Client: The target is a TPM domain-containing protein from Sphaerotilaceae.

Target sequence: MTHTLLRTLRHLATGRRAVKRALDATALQRLQQAITASEQGHDGQIRLCVEAALPWRYLRGRASPRDRALTMFAKLRVWDTERNNGVLVYLLLADRAIEVVADRALHRRIAPADWQTLVEAMRGPLHEGRHEQALQTAVATLDGWLRQHFPADPSPARTRDNELPDQVELG

Starting minibinder sequence: SIAELERLIKGLRRRLAFLIANGGNIDKEMPREDEDAPAENDYEIAQQMDIPDVRQLLKELKALLAELQ

Predicted structure:
Amino acid sequence: MTHTLLRTLRHLATGRRAVKRALDATALQRLQQAITASEQGHDGQIRLCVEAALPWRYLRGRASPRDRALTMFAKLRVWDTERNNGVLVYLLLADRAIEVVADRALHRRIAPADWQTLVEAMRGPLHEGRHEQALQTAVATLDGWLRQHFPADPSPARTRDNELPDQVELG
Amino acid sequence: SIAELERLIKGLRRRLAFLIANGGNIDKEMPREDEDAPAENDYEIAQQMDIPDVRQLLKELKALLAELQ
């Protein structure tokens, strides 16, 4: 009970200003540019989502950050790629949580230890309040993996269509 | 902080009164006290709460505030 109350208070106190302090307009533009540039070299999709706090229904249900990340993967249609190679990086600021959710084609090509290494590489900058740096690290790592396993098709026409938006989804 | 707890309790009392006046209808949006100020997240979360949820959180916050005083 006390643990649940403290979590609820953290989420109540963590508003949209916390997201804006973490990622100003210039940081968001740089992240979008990094994603757009990455798409020149692979046919996968990278989505970023940063939420300040959980909606009430999730808090009442005692949902984990992972539960919310899976919902956002579905809502942002990260599954909707030709080769099942979309990936979502989700931050929940109130819980200081990092979740990376990859569709099955990318997931099975990357060892569990490598996913753990990615999350740990993000944790330091996030702990220091350097949210853009953490997300840039994630984009760079995911870009490398997507270029290795799903390199861009040289045929230009329909294979270069952006299947998902590049802008950072903010909550 | 004690001041933040008091603000939260005041806001939840407002939400409770609004819900009771509107038959418990959570879909009715409660007016903001200061439309020029940015919406605080506690206001946004309170808009999603029904009467039992508000009562339970108020009870817990009041107990916490009493403990700190």

Consultant: The structures and binding effects here are computed rather than measured, so they may be mistaken.

Client: Binder N41, in helix 2, hydrogen-bonds to the backbone of target H11 and T14 and lies against T14 and G15. Binder D53, in helix 3, hydrogen-bonds to target W56 and forms a salt bridge with R60. Would N41G/D53P leave the binder binding any differently?

Consultant: Yes, more weakly, by prediction. No reliable pose emerges. Both swaps remove hydrogen-bonding side chains and could disturb a helix, so either may be responsible. The start remains our reference, the best design so far.

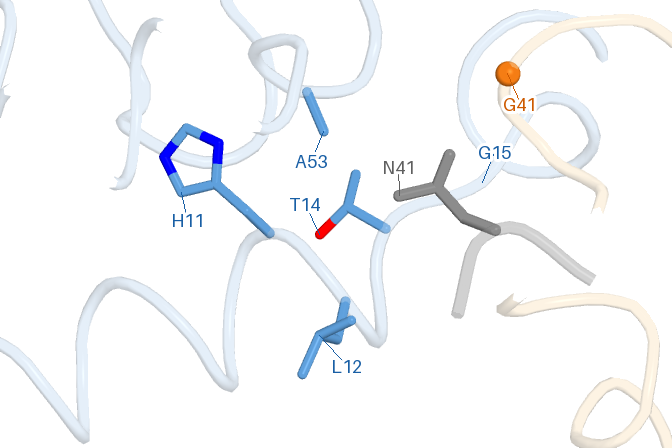
N41G overlaid on the earlier pose, with the old side chain gray, the new residue orange and target residues including H11, T14 and G15 blue. Only one of the repeated predictions is pictured each time, with dashes for its possible hydrogen bonds; only those that persist from model to model count as bonds in the text.

Client: Binder E40 has no lasting contact, D42 shares a backbone hydrogen bond with target L12, and I45, in helix 2, rests on target L12 and W56. Suppose E40R/D42S/I45M were introduced. What would happen to binding?

Consultant: Probably little change at all, so the reference stays. In the model, M45 also reaches target H11 and L59, but S42 only grazes target L12 and binder N41 loses both hydrogen bonds. Gains and losses may cancel.

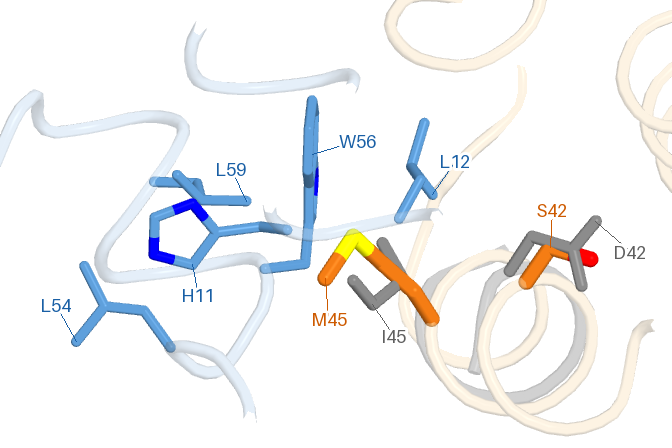
I45M and D42S beside target H11, L12, W56 and L59.

Client: The binder's own L12, in helix 1, makes no steady contact, and its L64, in helix 3, brushes target L5 and L9. With L12F/L64A, would it hold the target more firmly?

Consultant: Yes, far more firmly in the prediction, and this variant becomes the reference. F12 reaches target L12, A64 sits against target M1, and binder E67 hydrogen-bonds to that methionine's backbone. The ring may fill a hydrophobic gap while alanine makes room for the target's N-terminus, though neither swap can be credited alone.

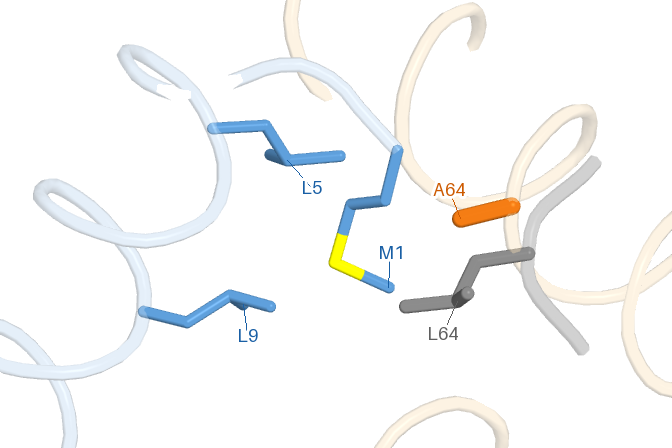
L64A with target M1, L5 and L9.

Client: Binder E44, in helix 2, skims target R16, while D53 engages target W56 and R60. In the model, does E44P/D53E tighten or loosen the complex?

Consultant: It loosens the complex greatly, leaving no dependable pose. Proline lacks the backbone NH that a helix uses for hydrogen bonding, and glutamate's extra carbon may misplace the charge. Either could explain the loss.

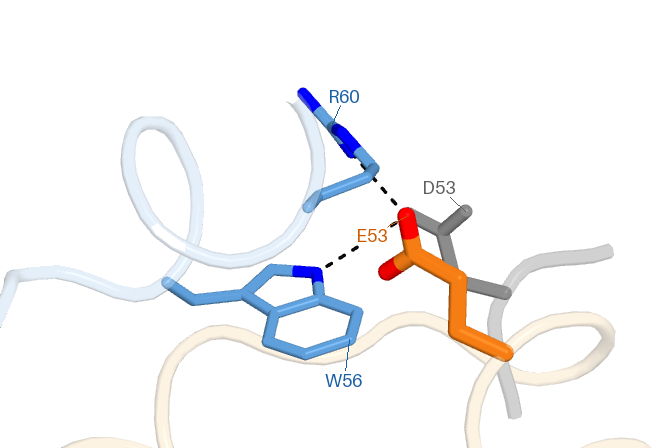
D53E with target W56 and R60.

Client: Binder I45 nestles against target L12 and W56. Is I45L alone likely to be harmful?

Consultant: Yes, it is predicted to be very harmful, and the binder cannot be placed with confidence. Leucine matches isoleucine in size and is similarly hydrophobic, but branches one carbon farther out. That suggests this site is sensitive to shape.

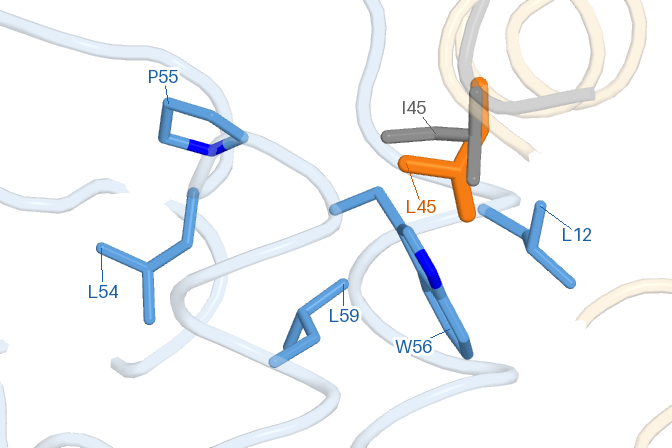
I45L among target L12, W56 and L59.

Client: At that same contact with target L12 and W56, what happens to affinity when I45Y is introduced?

Consultant: Predicted affinity falls. Y45 keeps both partners, adds target L59 and hydrogen-bonds to the backbone of target L54. However, binder D42 loses its backbone bond and packing with target L12. The ring may win its contacts by displacing the start of helix 2.

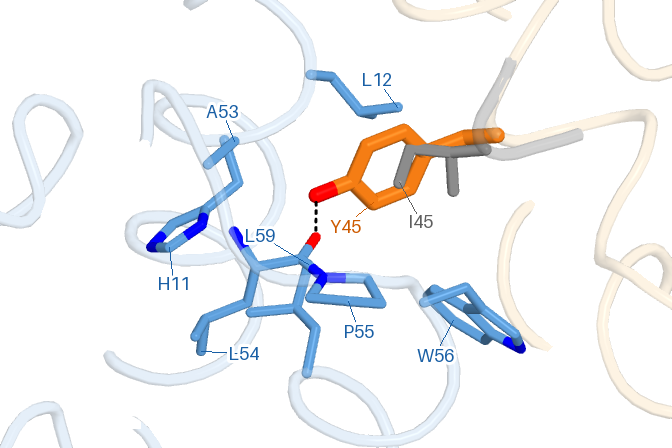
I45Y with target L12, L54, W56 and L59.

Client: Binder D42 bonds to target L12, loop residue M49 leans on target W56, and E60, in helix 3, meets target L5. Would D42K/M49G/E60Y bind any differently from the reference?

Consultant: Yes, far more weakly in the model, and in a different pose. Y60 spreads over target L5, T8 and W56, but K42 and G49 hold nothing steadily. The new aromatic contacts apparently cannot replace what is lost.

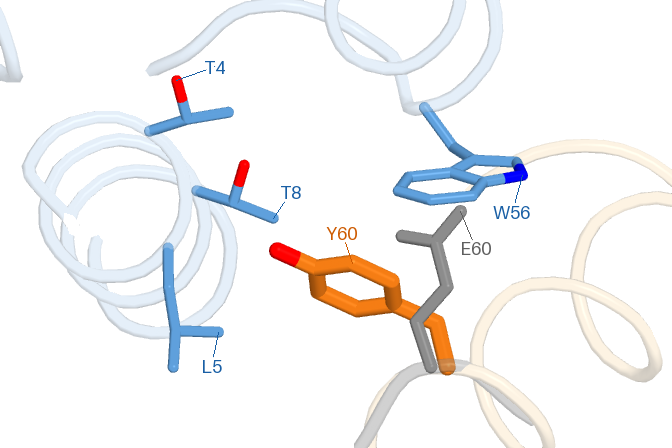
E60Y near target L5, T8 and W56, with the old binder laid onto the new pose.

Client: Binder F12 touches target L12, and E60 touches target L5. Suppose F12I/E60D were introduced. How would binding respond?

Consultant: It is expected to weaken sharply. D60 still meets target L5, but I12 loses target L12, and binder N41 gives up its bond to target H11 and its packing against T14 and G15. Isoleucine's shorter reach is a plausible cause, although E60D may contribute.

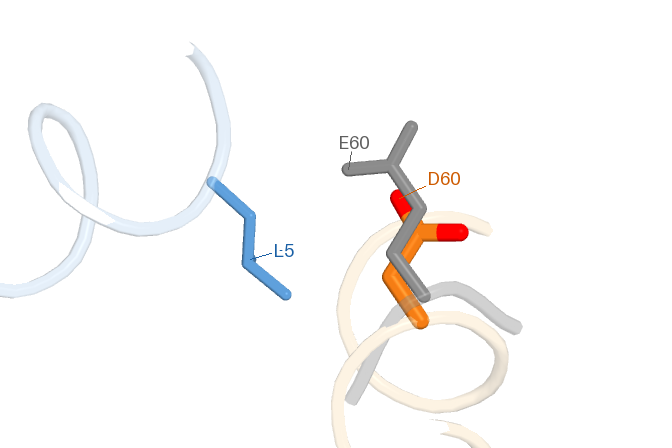
E60D beside target L5.

Client: Binder E4 hardly reaches target A13. Q48, in helix 2, and D53 both lie against target W56 and hydrogen-bond to it, Q48 to its backbone. Would E4A/Q48M/D53F give a firmer hold?

Consultant: No, the predicted hold is much less firm, with no trustworthy pose. Methionine and phenylalanine cannot reproduce those hydrogen bonds or the salt bridge to target R60, so this patch may need polar partners as well as hydrophobic cover.

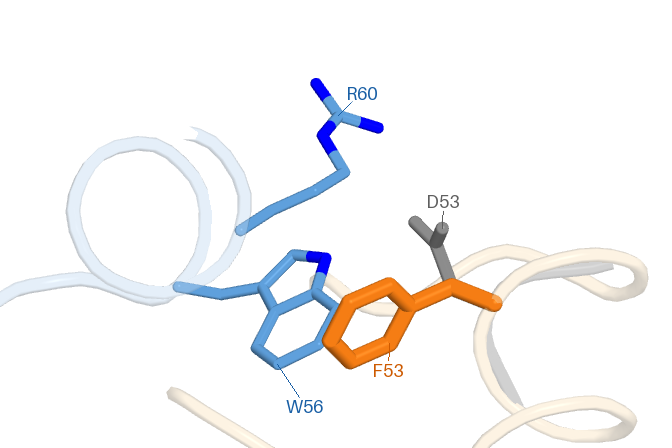
D53F overlaid on the earlier pose, with target W56 and R60.

Client: Take binder E4 by itself, in helix 1, with its faint contact to target A13. Does E4F tighten or loosen the modelled complex?

Consultant: It tightens the modelled complex, and this variant is the new reference. F4 settles onto target L9 and A13, and binder L5 now meets target L9 too. A nonpolar ring probably suits this greasy face of the target helix better than a carboxylate does.

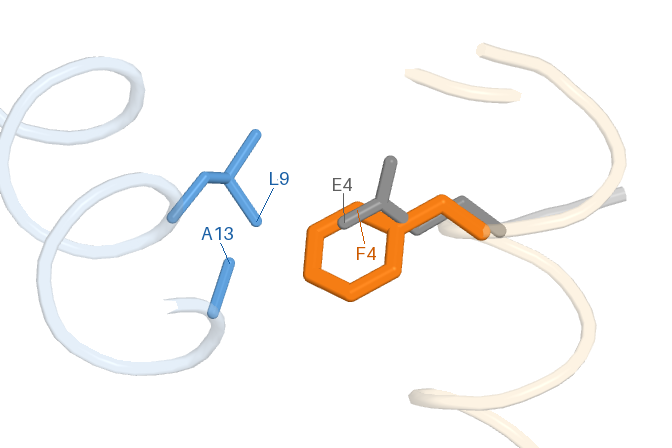
E4F with target L9 and A13.

Client: In the binder loop before helix 2, P38 rests on target R17 and A39 has no stable partner. Nearby D42 has its backbone bond and packing with target L12. Is P38K/A39G/D42W likely to harm binding?

Consultant: No, it is predicted to help, and all three swaps enter the reference. K38 lets go of target R17, but G39 gains a backbone-to-backbone hydrogen bond with target G15. Binder N41 gains one with target L12 while losing its bond to T14, and W42 keeps the backbone bond D42 had. Glycine's flexibility may let the backbones align, though its effect is not isolated.

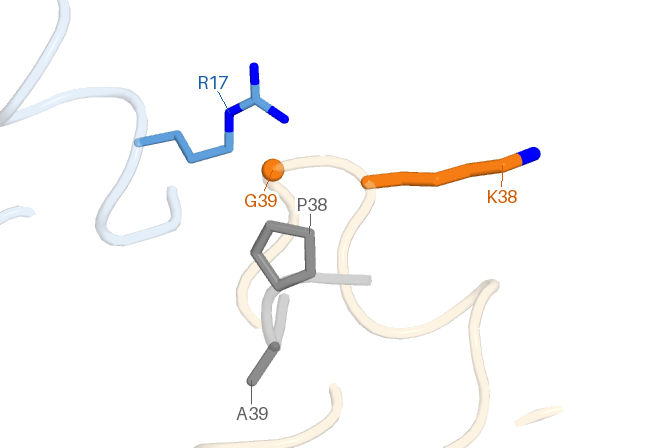
A39G and P38K near target R17, with the old binder laid onto the new pose.

Client: Binder E40, in that loop, lightly touches target L12, A13 and G15, and L57, in helix 3, grazes target L5, T8 and L12. What happens to affinity with E40F/L57V?

Consultant: Computed affinity falls steeply. Both new side chains make only glancing contacts, while binder F4 loses target L12 and binder N41 loses target T14. These small shifts do not readily explain so large a drop.

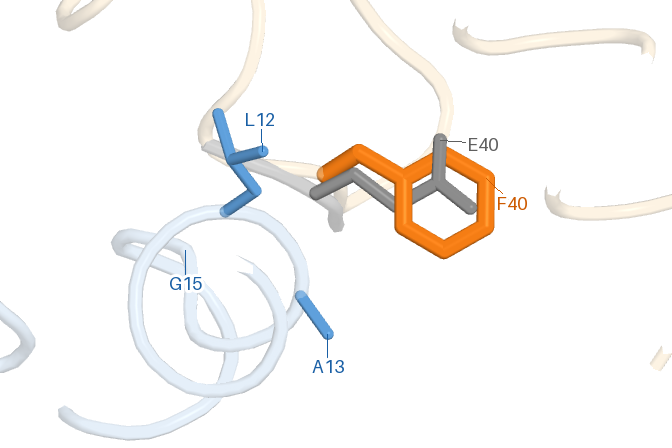
E40F with target L12, A13 and G15.

Client: Binder N41 now hydrogen-bonds to the backbone of target H11 and L12 and fits against L12, T14 and G15. Would N41Y change how the binder binds?

Consultant: Yes, it is predicted to bind far more weakly. Y41 lies against target L12 and A53, with neither hydrogen bond. The ring is probably too bulky for the niche that asparagine occupies along the target backbone.

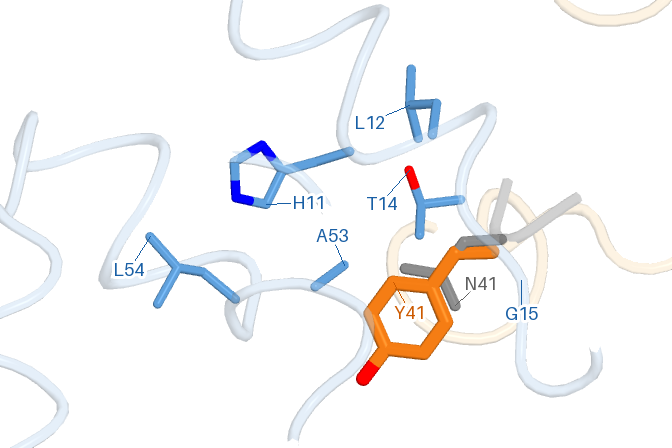
N41Y among target H11, L12, T14, G15 and A53.

Client: Suppose N41R were introduced instead, at that same stretch of target backbone. What would happen to binding?

Consultant: The model expects it to weaken greatly. R41 keeps the backbone bond to target L12 and touches A53, but the bond to target H11 goes, as does that between binder G39 and target G15. A salt bridge from binder E44 to target R16 appears without making up the difference. Arginine can donate hydrogen bonds, but seems too long here.

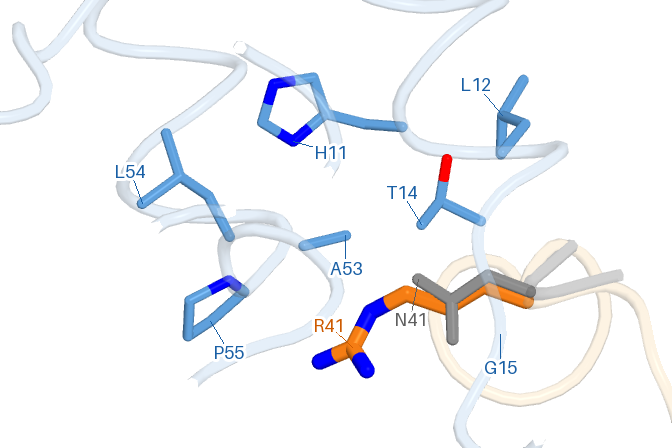
N41R among target H11, L12, G15 and A53.

Client: Binder Q48 covers target P55 and W56 and bonds to the W56 backbone, while binder D53 holds target W56 and R60. With Q48M/D53I, would the binder hold on more firmly?

Consultant: No, far less firmly by prediction, and no convincing pose remains. Once again, nonpolar residues at both positions fare badly, plausibly because the hydrogen bonds and salt bridge help orient the binder.

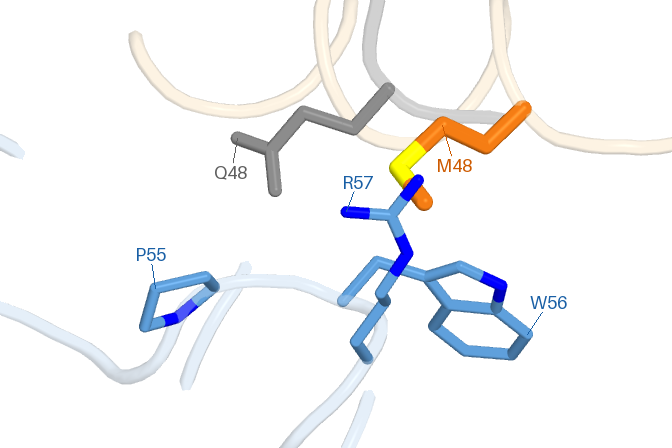
Q48M with target P55, W56 and R57.

Client: Binder L5 sits against target L9, N41 bonds to target H11 and L12, and W42 also bonds to target L12. In the model, does L5Y/N41M/W42V tighten or loosen the complex?

Consultant: It loosens the complex severely, and the binder's placement becomes uncertain. Losing asparagine is a reasonable suspect, given the single swaps at that position, but the other changes may also matter.

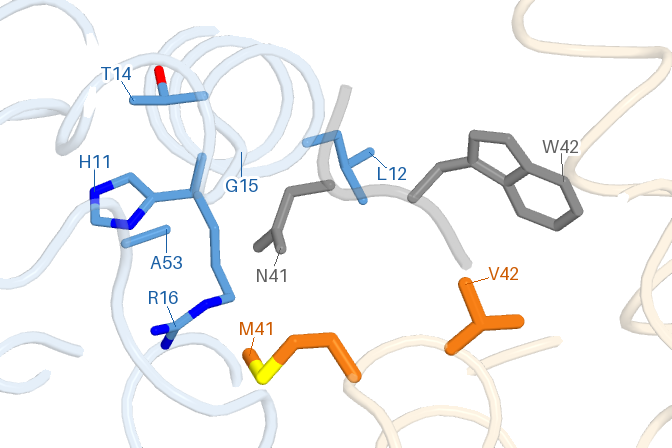
N41M and W42V overlaid on the earlier pose, near target H11, L12, T14 and G15.

Client: With binder N41 against the target backbone around H11, and M49 on target W56, is N41D/M49Q likely to be harmful?

Consultant: Yes, likely very harmful, and the prediction offers no reliable pose. Aspartate has nearly asparagine's shape, but its charged side chain cannot donate a hydrogen bond to a backbone carbonyl. Glutamine may also cover target W56 less well than methionine.

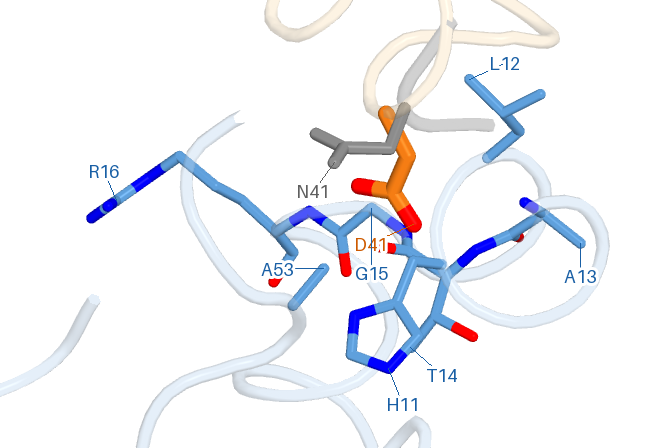
N41D overlaid on the earlier pose, near target H11, L12, T14 and G15.

Client: Binder F12 contacts target L12, E60 contacts target L5, and L61 just brushes target L5 and L9. What happens to affinity when F12W/E60D/L61Q is introduced?

Consultant: Predicted affinity falls a long way, without a pose firm enough to interpret. Tryptophan might crowd the site, or glutamine might disrupt hydrophobic packing around helix 3. E60D also appears in an earlier weak variant, so it cannot be ruled out.

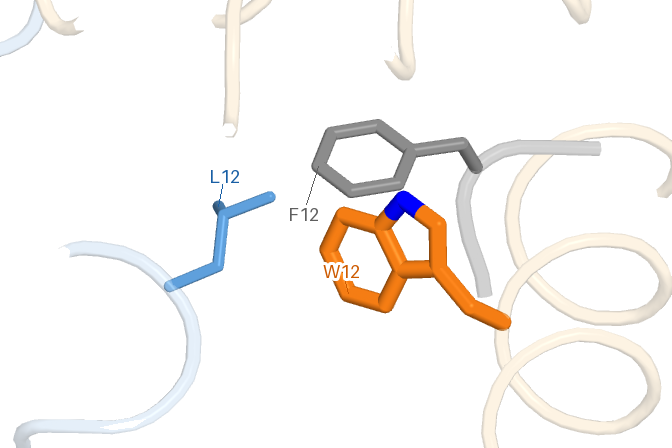
F12W overlaid on the earlier pose, beside target L12.

Client: Binder I45 meets target L12 and W56, and Q48 meets target P55 and W56, bonding to the latter's backbone. Would I45F/Q48M bind any differently from the reference?

Consultant: Yes, more weakly in the model. F45 adds target H11 and L59, and M48 keeps the packing without the hydrogen bond. Binder D36 gains a salt bridge to target R17 and binder E40 a backbone bond to target L12. Yet binder F4 loses target L12 and A13, and G39 loses its bond to target G15. As with tyrosine, a ring here may shift the binder off other contacts.

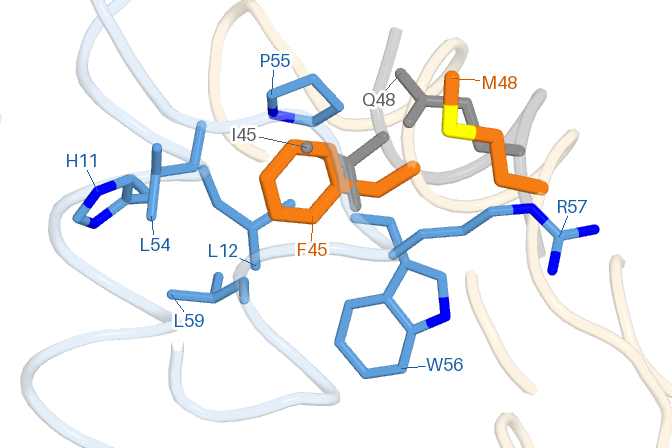
I45F and Q48M with target H11, L12, P55, W56 and L59.

Client: Which design comes out best overall?

Consultant: The one carrying E4F/L12F/P38K/A39G/D42W/L64A. It is predicted to bind far better than the start, and its interface is modelled with confidence.

Its sequence is: SIAFLERLIKGFRRRLAFLIANGGNIDKEMPREDEDAKGENWYEIAQQMDIPDVRQLLKELKAALAELQ

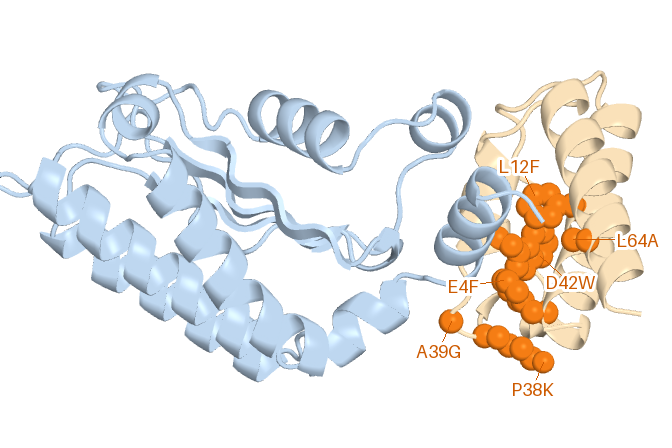
The whole final complex, with the target pale blue, the binder pale orange and side chains that differ from the start as orange spheres.

Client: What does this target want from a binder?

Consultant: The predictions favor hydrophobic cover for target L9, L12 and A13, supplied by binder F4, L5, L8 and F12. Phenylalanine at position 4 helps on its own. F12 arrives together with the small A64, which joins binder E67 in meeting target M1, while binder E60 rests on target L5.

Along the target backbone from H11 to G15, they favor close hydrogen bonding through binder G39, N41 and W42. Position 41 appears to need a compact, neutral hydrogen-bond donor, since every variant replacing asparagine fares worse. Positions 39 and 42 bond through their backbones.

Around target W56, they favor isoleucine at binder position 45 and methionine at 49, alongside polar Q48 and acidic D53, which pairs with target R60. The evidence for positions 48, 49 and 53 comes only from combined swaps.

They disfavor leucine or aromatic rings at binder position 45, although methionine is tolerated in one combination. Variants that put proline into these helices or make both 48 and 53 nonpolar also fare poorly. Extra contacts from a larger side chain are a weak guide to predicted affinity when they cost the binder its existing hydrogen bonds and packing.